A binder for this site on the insertion element IS402-like domain-containing protein from Bacilli had to suit several kinds of chemistry at once: leucines and aromatic rings that favor burial, charged side chains that need partners or water, and loops with exposed backbone groups.

Target sequence: MEIIVRKMIPMIHNYTSNISREQFELIREDLENARKRTRPRKVDLYEVFCGVLYLLTTGCQWCNLPSDFPNWKTVYAYYQIWRKVDENGISLLEKVHKKIGRNIS

Starting design, a helical minibinder of 67 residues: SIMELMVSNAESIVEQKGITGPIARKVREARRLLESRDSMSPGERKKYSEMILDALDAVDMAAMANQ

This is the structural model for those sequences.
């Protein structure tokens, strides 16, 4: 029985800003590839990405990110990486959001 | 779009925290750049997007300095 490491265990509540774990699998490699790993953070990038969506949709302060998400400094660090734009002025966040759905907001 | 959410979030922080002066001006400019961005060549779009991101960084830093 093959197991999927650790991201099979959701630690965050069911926020309306969340995407499903199925949706996350469509974009997981894109998000992982954006950062060259030197040695591991043991964060669940699903939870990190959902933390970014929560922040962007609610407008809360970073330090007020609900504590069931990964540490807010970690979420913010990934957010900064993912919001960088490519040569065409399009960020990874824009690209992956398009992959998982239509215009939502 | 995600960029719209980011600029809206920064605008909310500026309002909630009462941020004025240069940072508030950067956010107003970021809104203007966002509204024009899609009509630009790819190179200009990249430059505008980077200017928007700089404004977001400034707001983030100001908000975190307050707590």
């Amino acid at each position: 029985m093959e197991i999927i490491v650790r991201k099979m265990i959701p630690m965050i509540h069911n926020y309306t800003s969340n995407i499903s774990r199925e949706q996350f699998e469509l974009i997981r490699e894109d998000l992982e590839n954006a950062r060259k790993r030197t040695r591991p953070r043991k964060v669940d990038l699903y939870e990190v990405f959902c933390g970014v969506l929560y922040l962007l949709t609610t407008g809360c302060q970073w330090c007020n990110l609900p504590s069931d998400f990964p540490n807010w400094k970690t979420v913010y660090a990934y957010y900064q990486i993912w919001r960088k734009v490519d040569e065409n002025g399009i960020s990874l966040l824009e690209k992956v959001h398009k992959k998982i759905g239509r215009n939502i907001s | 779009s995600i960029m719209e959410l980011m600029v809206s979030n920064a605008e909310s922080i500026v309002e909630q925290k009462g941020i004025t002066g240069p940072i508030a001006r950067k956010v107003r400019e970021a809104r203007r750049l966002l509204e024009s961005r899609d009509s630009m060549s790819p190179g200009e779009r990249k430059k505008y997007s980077e200017m928007i991101l700089d404004a977001l960084d400034a707001v983030d830093m100001a908000a975190m300095a307050n707590q």

All structures and binding effects described here came from a predictive model, with none measured at the bench. A script chose the mutations and applied each set to the reference, meaning the best design up to that point.

The first variant combined I2F and K17N, and predicted binding was essentially unchanged. In binder helix 1, Phe2 kept the contacts of Ile2 with target Leu93, Glu94 and His97 and also reached target Leu53 and Leu56. Binder Asn17 only grazed target Gln61, against which the longer lysine had rested. The starting design remained the reference.

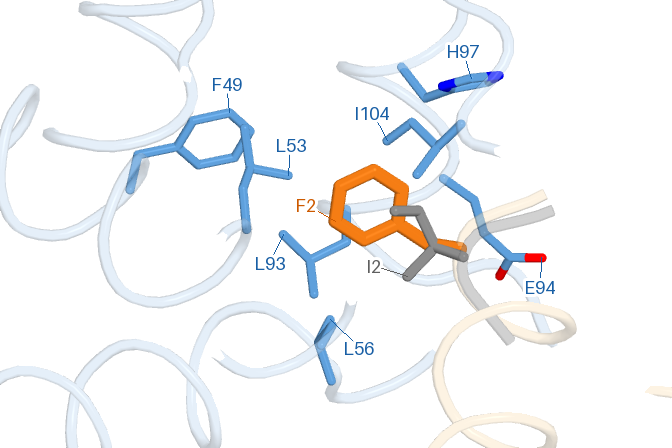
I2F near target Leu53, Leu56, Leu93, Glu94 and His97, with the old side chain gray, the new one orange and target residues blue. Here and below, any dashes link polar atoms that lie close in one sampled model; some don't hold up in repeat predictions, and the text doesn't count them.

K17A with R45K also left predicted binding about the same. Binder Ala17 largely lost target Gln61, while Lys45 in helix 3 gave up the arginine's hydrogen bond to the target Asn88 backbone and its packing against Gly89. The salt bridge from binder Arg37 to target Glu94 disappeared too, suggesting that these contacts were dispensable. Neither mutation was kept.

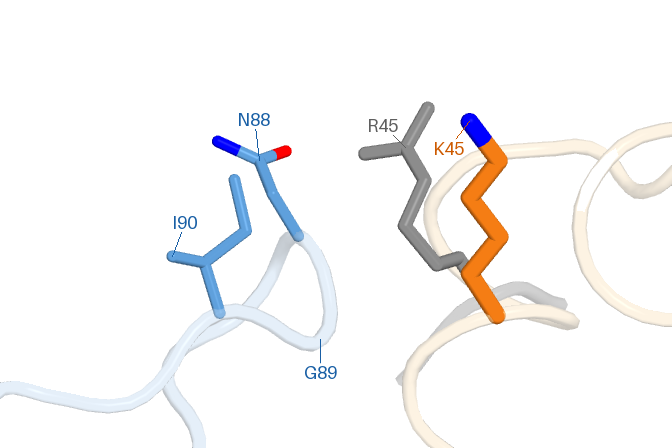
R45K beside target Asn88, Gly89 and Ile90.

Pairing I2L with D57N made no appreciable difference to predicted binding, so the reference stood. Binder Leu2 occupied the same patch as isoleucine. In binder helix 3, neutral Asn57 lost the aspartate's salt bridge to target Arg83, perhaps tolerably because binder Asp60 still paired with that arginine.

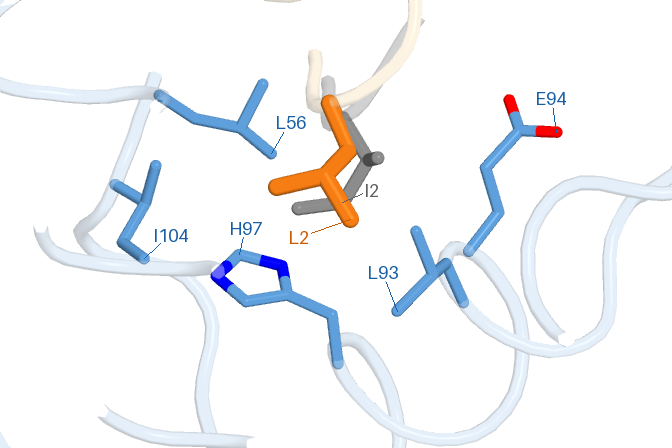
I2L among target Leu93, Glu94 and His97.

With S49L and Q67L, predicted binding was greatly reduced, and the variant was dropped. Ser49 in binder helix 3 had nestled against target Val85 and hydrogen-bonded to the Gly89 backbone, whereas the binder's terminal Gln67 had only brushed target Cys63. The variant could not be placed reliably on the target. Crowding of the target loop by Leu49 was plausible but unproven.

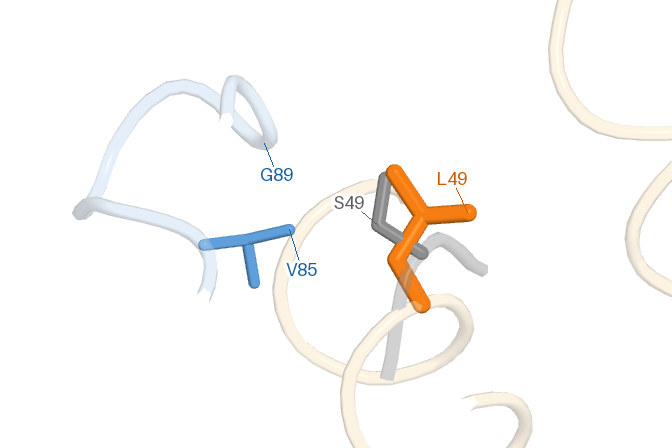
S49L next to target Val85 and Gly89.

E50Y and D57V, both in helix 3, sharply reduced predicted binding and were discarded. Binder Glu50 had scarcely met target Val85, and binder Asp57 had paired with target Arg83; the new binding geometry was uncertain. Since the D57N variant had tolerated losing that salt bridge, the bulky tyrosine or valine's poor helix propensity seemed likelier causes.

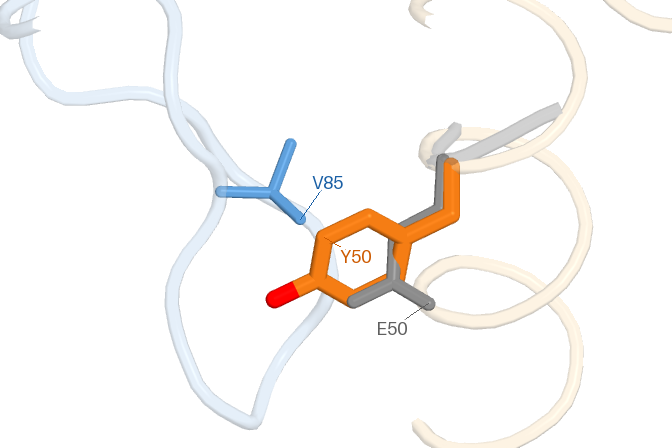
E50Y alongside target Val85.

The variant carrying M3V and S49R showed a large reduction in predicted binding and was set aside. Met3 in binder helix 1 had lain at the fringe of target Val85 and Glu94, and no dependable complex emerged to show the new contacts. Both variants that enlarged binder Ser49 had now fared badly, hinting that the target loop favored a small hydrogen-bonding residue there, although neither isolated it.

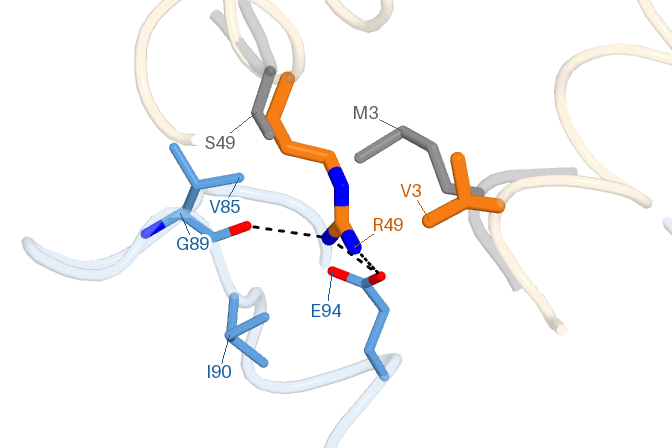
S49R and M3V with target Val85, Gly89, Ile90 and Glu94.

I2M together with M64F improved predicted binding, and this variant became the reference. Binder Met2 still lay against target Leu93, Glu94 and His97. Phe64, near the end of binder helix 3, met target Trp62, Trp72 and Tyr76 as methionine had. A rigid ring may have fitted that aromatic cluster better, but the contacts did not reveal which mutation helped.

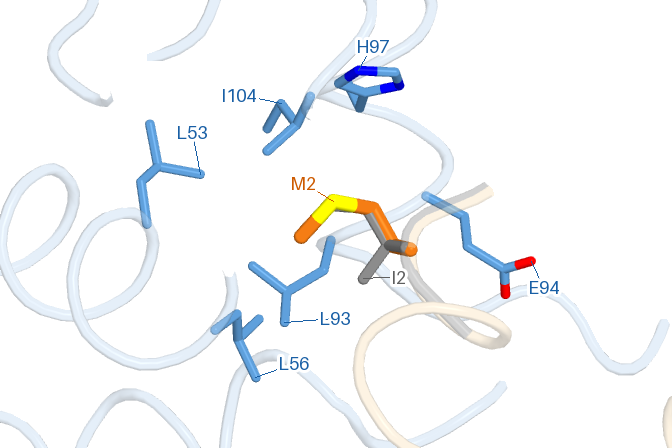
I2M facing target Leu93, Glu94 and His97.

When M2L and D60N were introduced, predicted binding was strongly reduced, and the reference was retained. Binder Leu2 kept the methionine's partners and added target Leu56. In binder helix 3, Asn60 touched target Trp62 and Tyr76 but lacked the aspartate's hydrogen bond to Tyr76 and salt bridge to Arg83. Because asparagine is nearly the same size as aspartate, the missing charge was the likelier explanation.

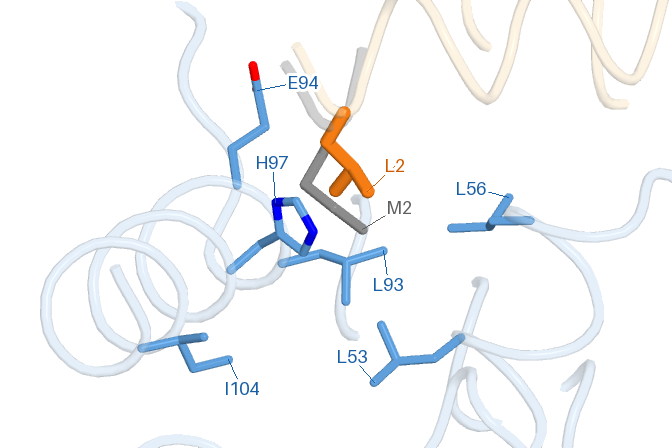
M2L near target Leu56, Leu93, Glu94 and His97.

N9R plus L56K reduced predicted binding by a wide margin and went no further. Asn9 in binder helix 1 had skimmed target Leu55 and Gly59, and Leu56 in binder helix 3 had skimmed target Tyr79 and Arg83. The model found no trustworthy arrangement for the variant, so repulsion between the new lysine and target Arg83 remained a conjecture.

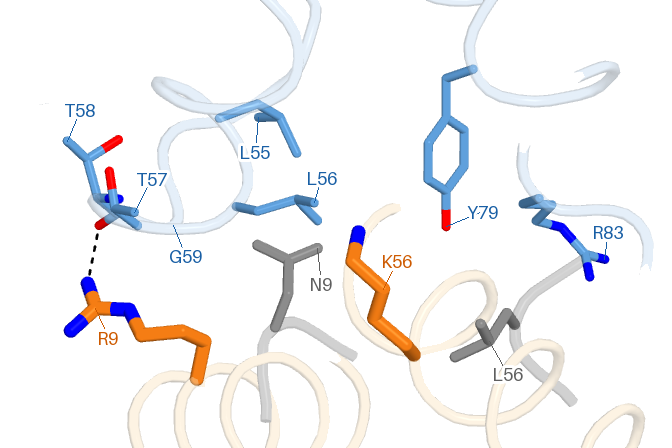
N9R and L56K with target Leu55, Gly59, Tyr79 and Arg83.

After M3Y and L5I in helix 1, predicted binding was effectively unchanged, and neither was adopted. Binder Tyr3 leaned on target Glu94 as methionine had, while binder Ile5 engaged target Leu56 more fully and reached Ile104. Binder Met6, however, lost its contacts with target Leu56 and Arg83, so gains and losses may have cancelled.

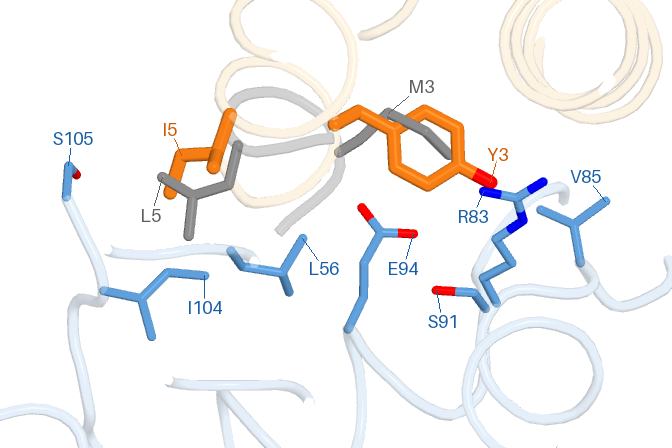
M3Y and L5I near target Leu56, Glu94 and Ile104.

Combining M2L with D60E improved predicted binding and gave a new reference. Binder Leu2 kept the same partners, and Glu60 preserved both the hydrogen bond to target Tyr76 and the salt bridge to target Arg83. Binder Met6 also gained target Leu93, and binder Leu56 settled against target Arg83. This variant differed from the M2L and D60N variant only at position 60, so the model clearly preferred glutamate to asparagine. Its longer reach may also have given it an edge over aspartate, though that comparison included M2L.

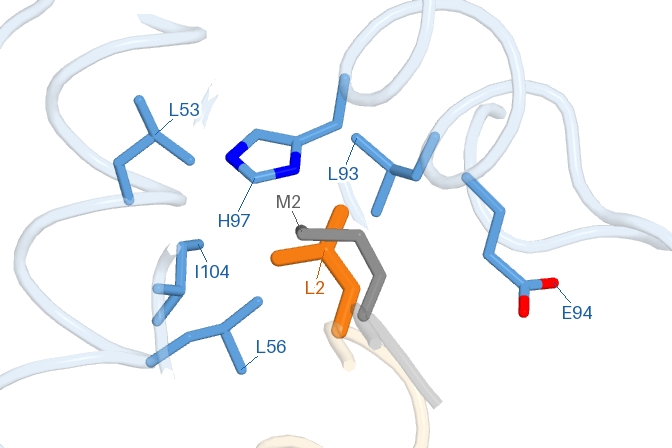
M2L beside target Leu93, Glu94 and His97.

N9W and L56W left predicted binding much reduced, and both were discarded. Binder Trp9 covered target Leu55, Leu56 and Gly59, where asparagine had made little contact. Binder Trp56 exchanged the leucine's contact with target Arg83 for target Leu56, Trp62 and Tyr79. Meanwhile binder Leu5 and Met6 lost packing, suggesting that the large rings found room at the expense of the existing fit.

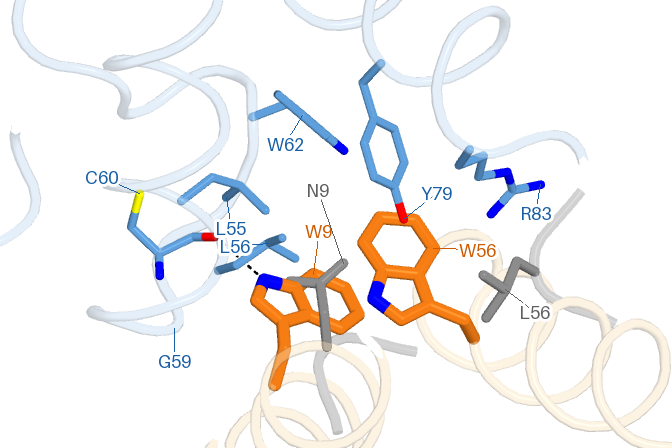
N9W and L56W among target Leu55, Leu56, Gly59, Trp62 and Tyr79.

For E60R with F64M, predicted binding was steeply reduced, leaving the reference in place. Binder Arg60 abandoned target Tyr76 and Arg83 for Leu55, and binder Met64 left the aromatic cluster for target Gln61 and Cys63. Methionine had occupied that cluster in the starting design, so the charge reversal beside target Arg83 probably drove the shift.

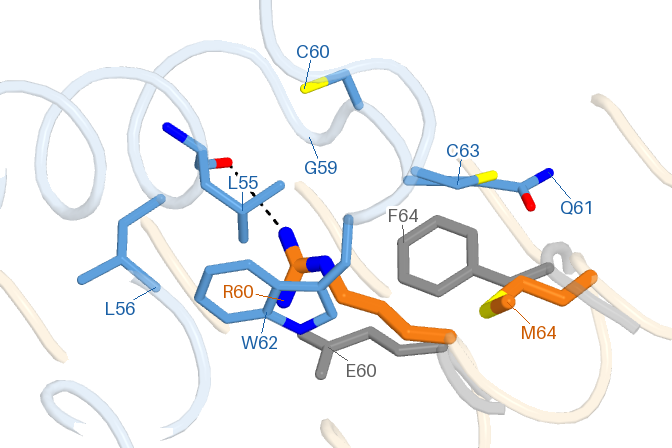
E60R and F64M near target Leu55, Gln61 and Cys63, with the old binder superimposed on the new pose.

L2M and N9H improved predicted binding, and both passed into the reference. Binder position 2 kept its partners. His9, unlike the loosely engaged asparagine, lay against target Leu55, Leu56 and Gly59 and hydrogen-bonded to the Cys60 backbone. Further along helix 1, binder Ile13 and Lys17 gained target Gln61, and binder Gln16 bonded to the target Gly59 backbone. A compact polar ring seemed to suit this loop, although its effect was not separated from L2M.

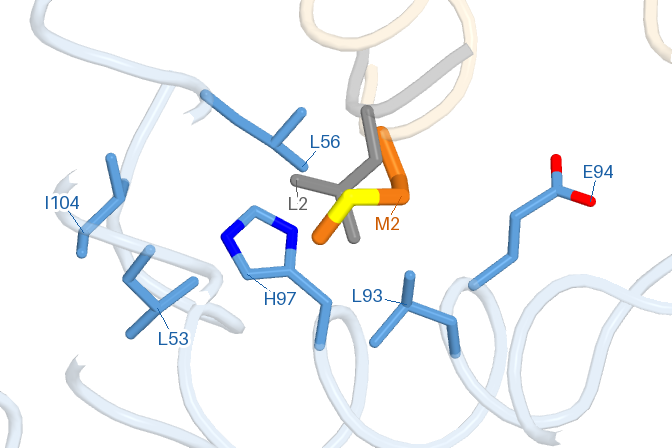
L2M against target Leu93, Glu94 and His97.

A variant with K17E and R37I had roughly unchanged predicted binding and was not carried forward. Binder Glu17 hydrogen-bonded to target Gln61 in place of the lysine's packing. In binder helix 2, Ile37 made no lasting contact, giving up the arginine's bonds to the target Gly89 backbone and Glu94. A new hydrogen bond from the binder Met2 backbone to target Glu94 may have helped compensate.

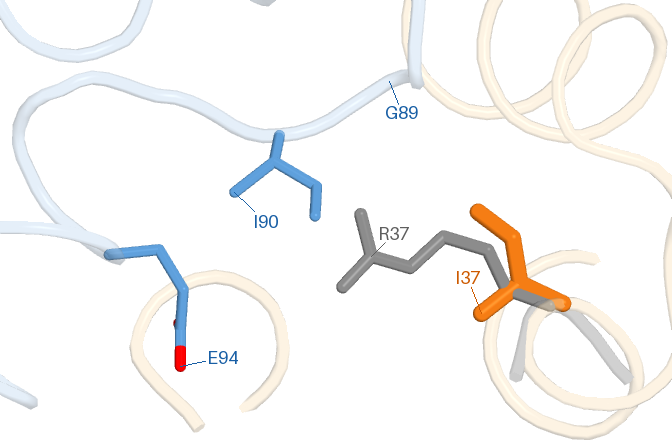
R37I near target Gly89, Ile90 and Glu94.

M2V and L53Y greatly reduced predicted binding and were rejected. Binder Val2 retained the methionine's partners, and Tyr53 in helix 3 kept the leucine's contact with target Arg83 while adding a hydrogen bond to its backbone. However, binder Met6 lost target Leu56 and Arg83, and binder His9 lost target Leu56. Either mutation could have unsettled helix 1.

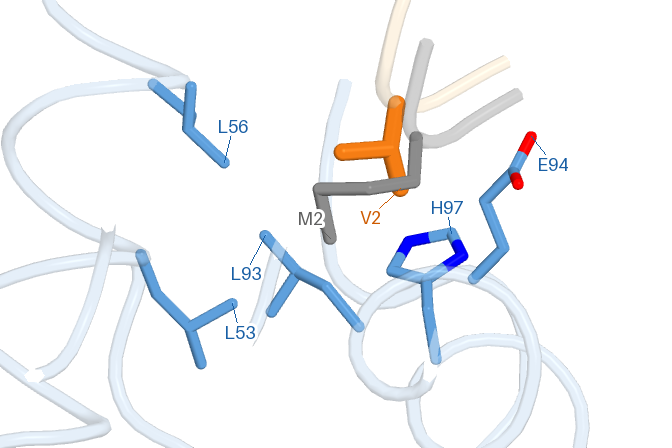
M2V beside target Leu56, Leu93, Glu94 and His97.

The best design overall was the one produced by L2M and N9H. It differed from the start by I2M, N9H, D60E and M64F, and its predicted binding was greatly improved, with a confidently modelled interface.

Final sequence: SMMELMVSHAESIVEQKGITGPIARKVREARRLLESRDSMSPGERKKYSEMILDALDAVEMAAFANQ

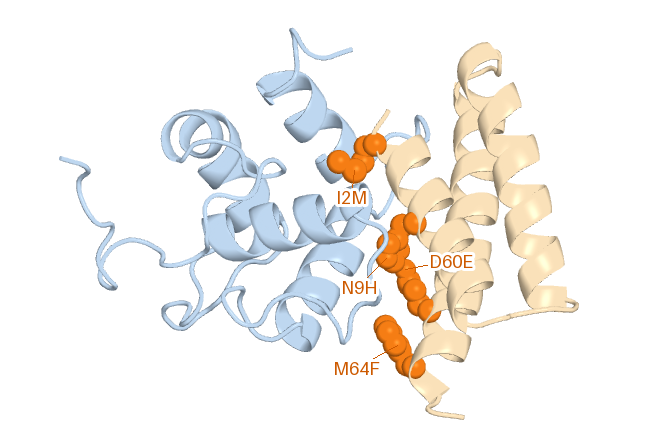
The whole final complex, with the target pale blue, the binder pale orange and side chains that differ from the start as orange spheres.

The predictions favored a binder that engaged this target through helices 1 and 3. Helix 3 did best with an acid at position 60, glutamate in the best design, bridging target Tyr76 and Arg83, with phenylalanine at 64 in the aromatic cluster, and with a small serine at 49 against the loop. Helix 1 did best with hydrophobic side chains at 2 and 6, methionine or leucine serving at 2, and histidine at 9. Binder positions 17, 37 and 45 were more forgiving. Allowing for the paired mutations, the changes to avoid were a neutral or positive residue at binder position 60, bulk at 49, and large or cationic replacements at 9 and 56, particularly where new contacts cost binder Met6 its packing.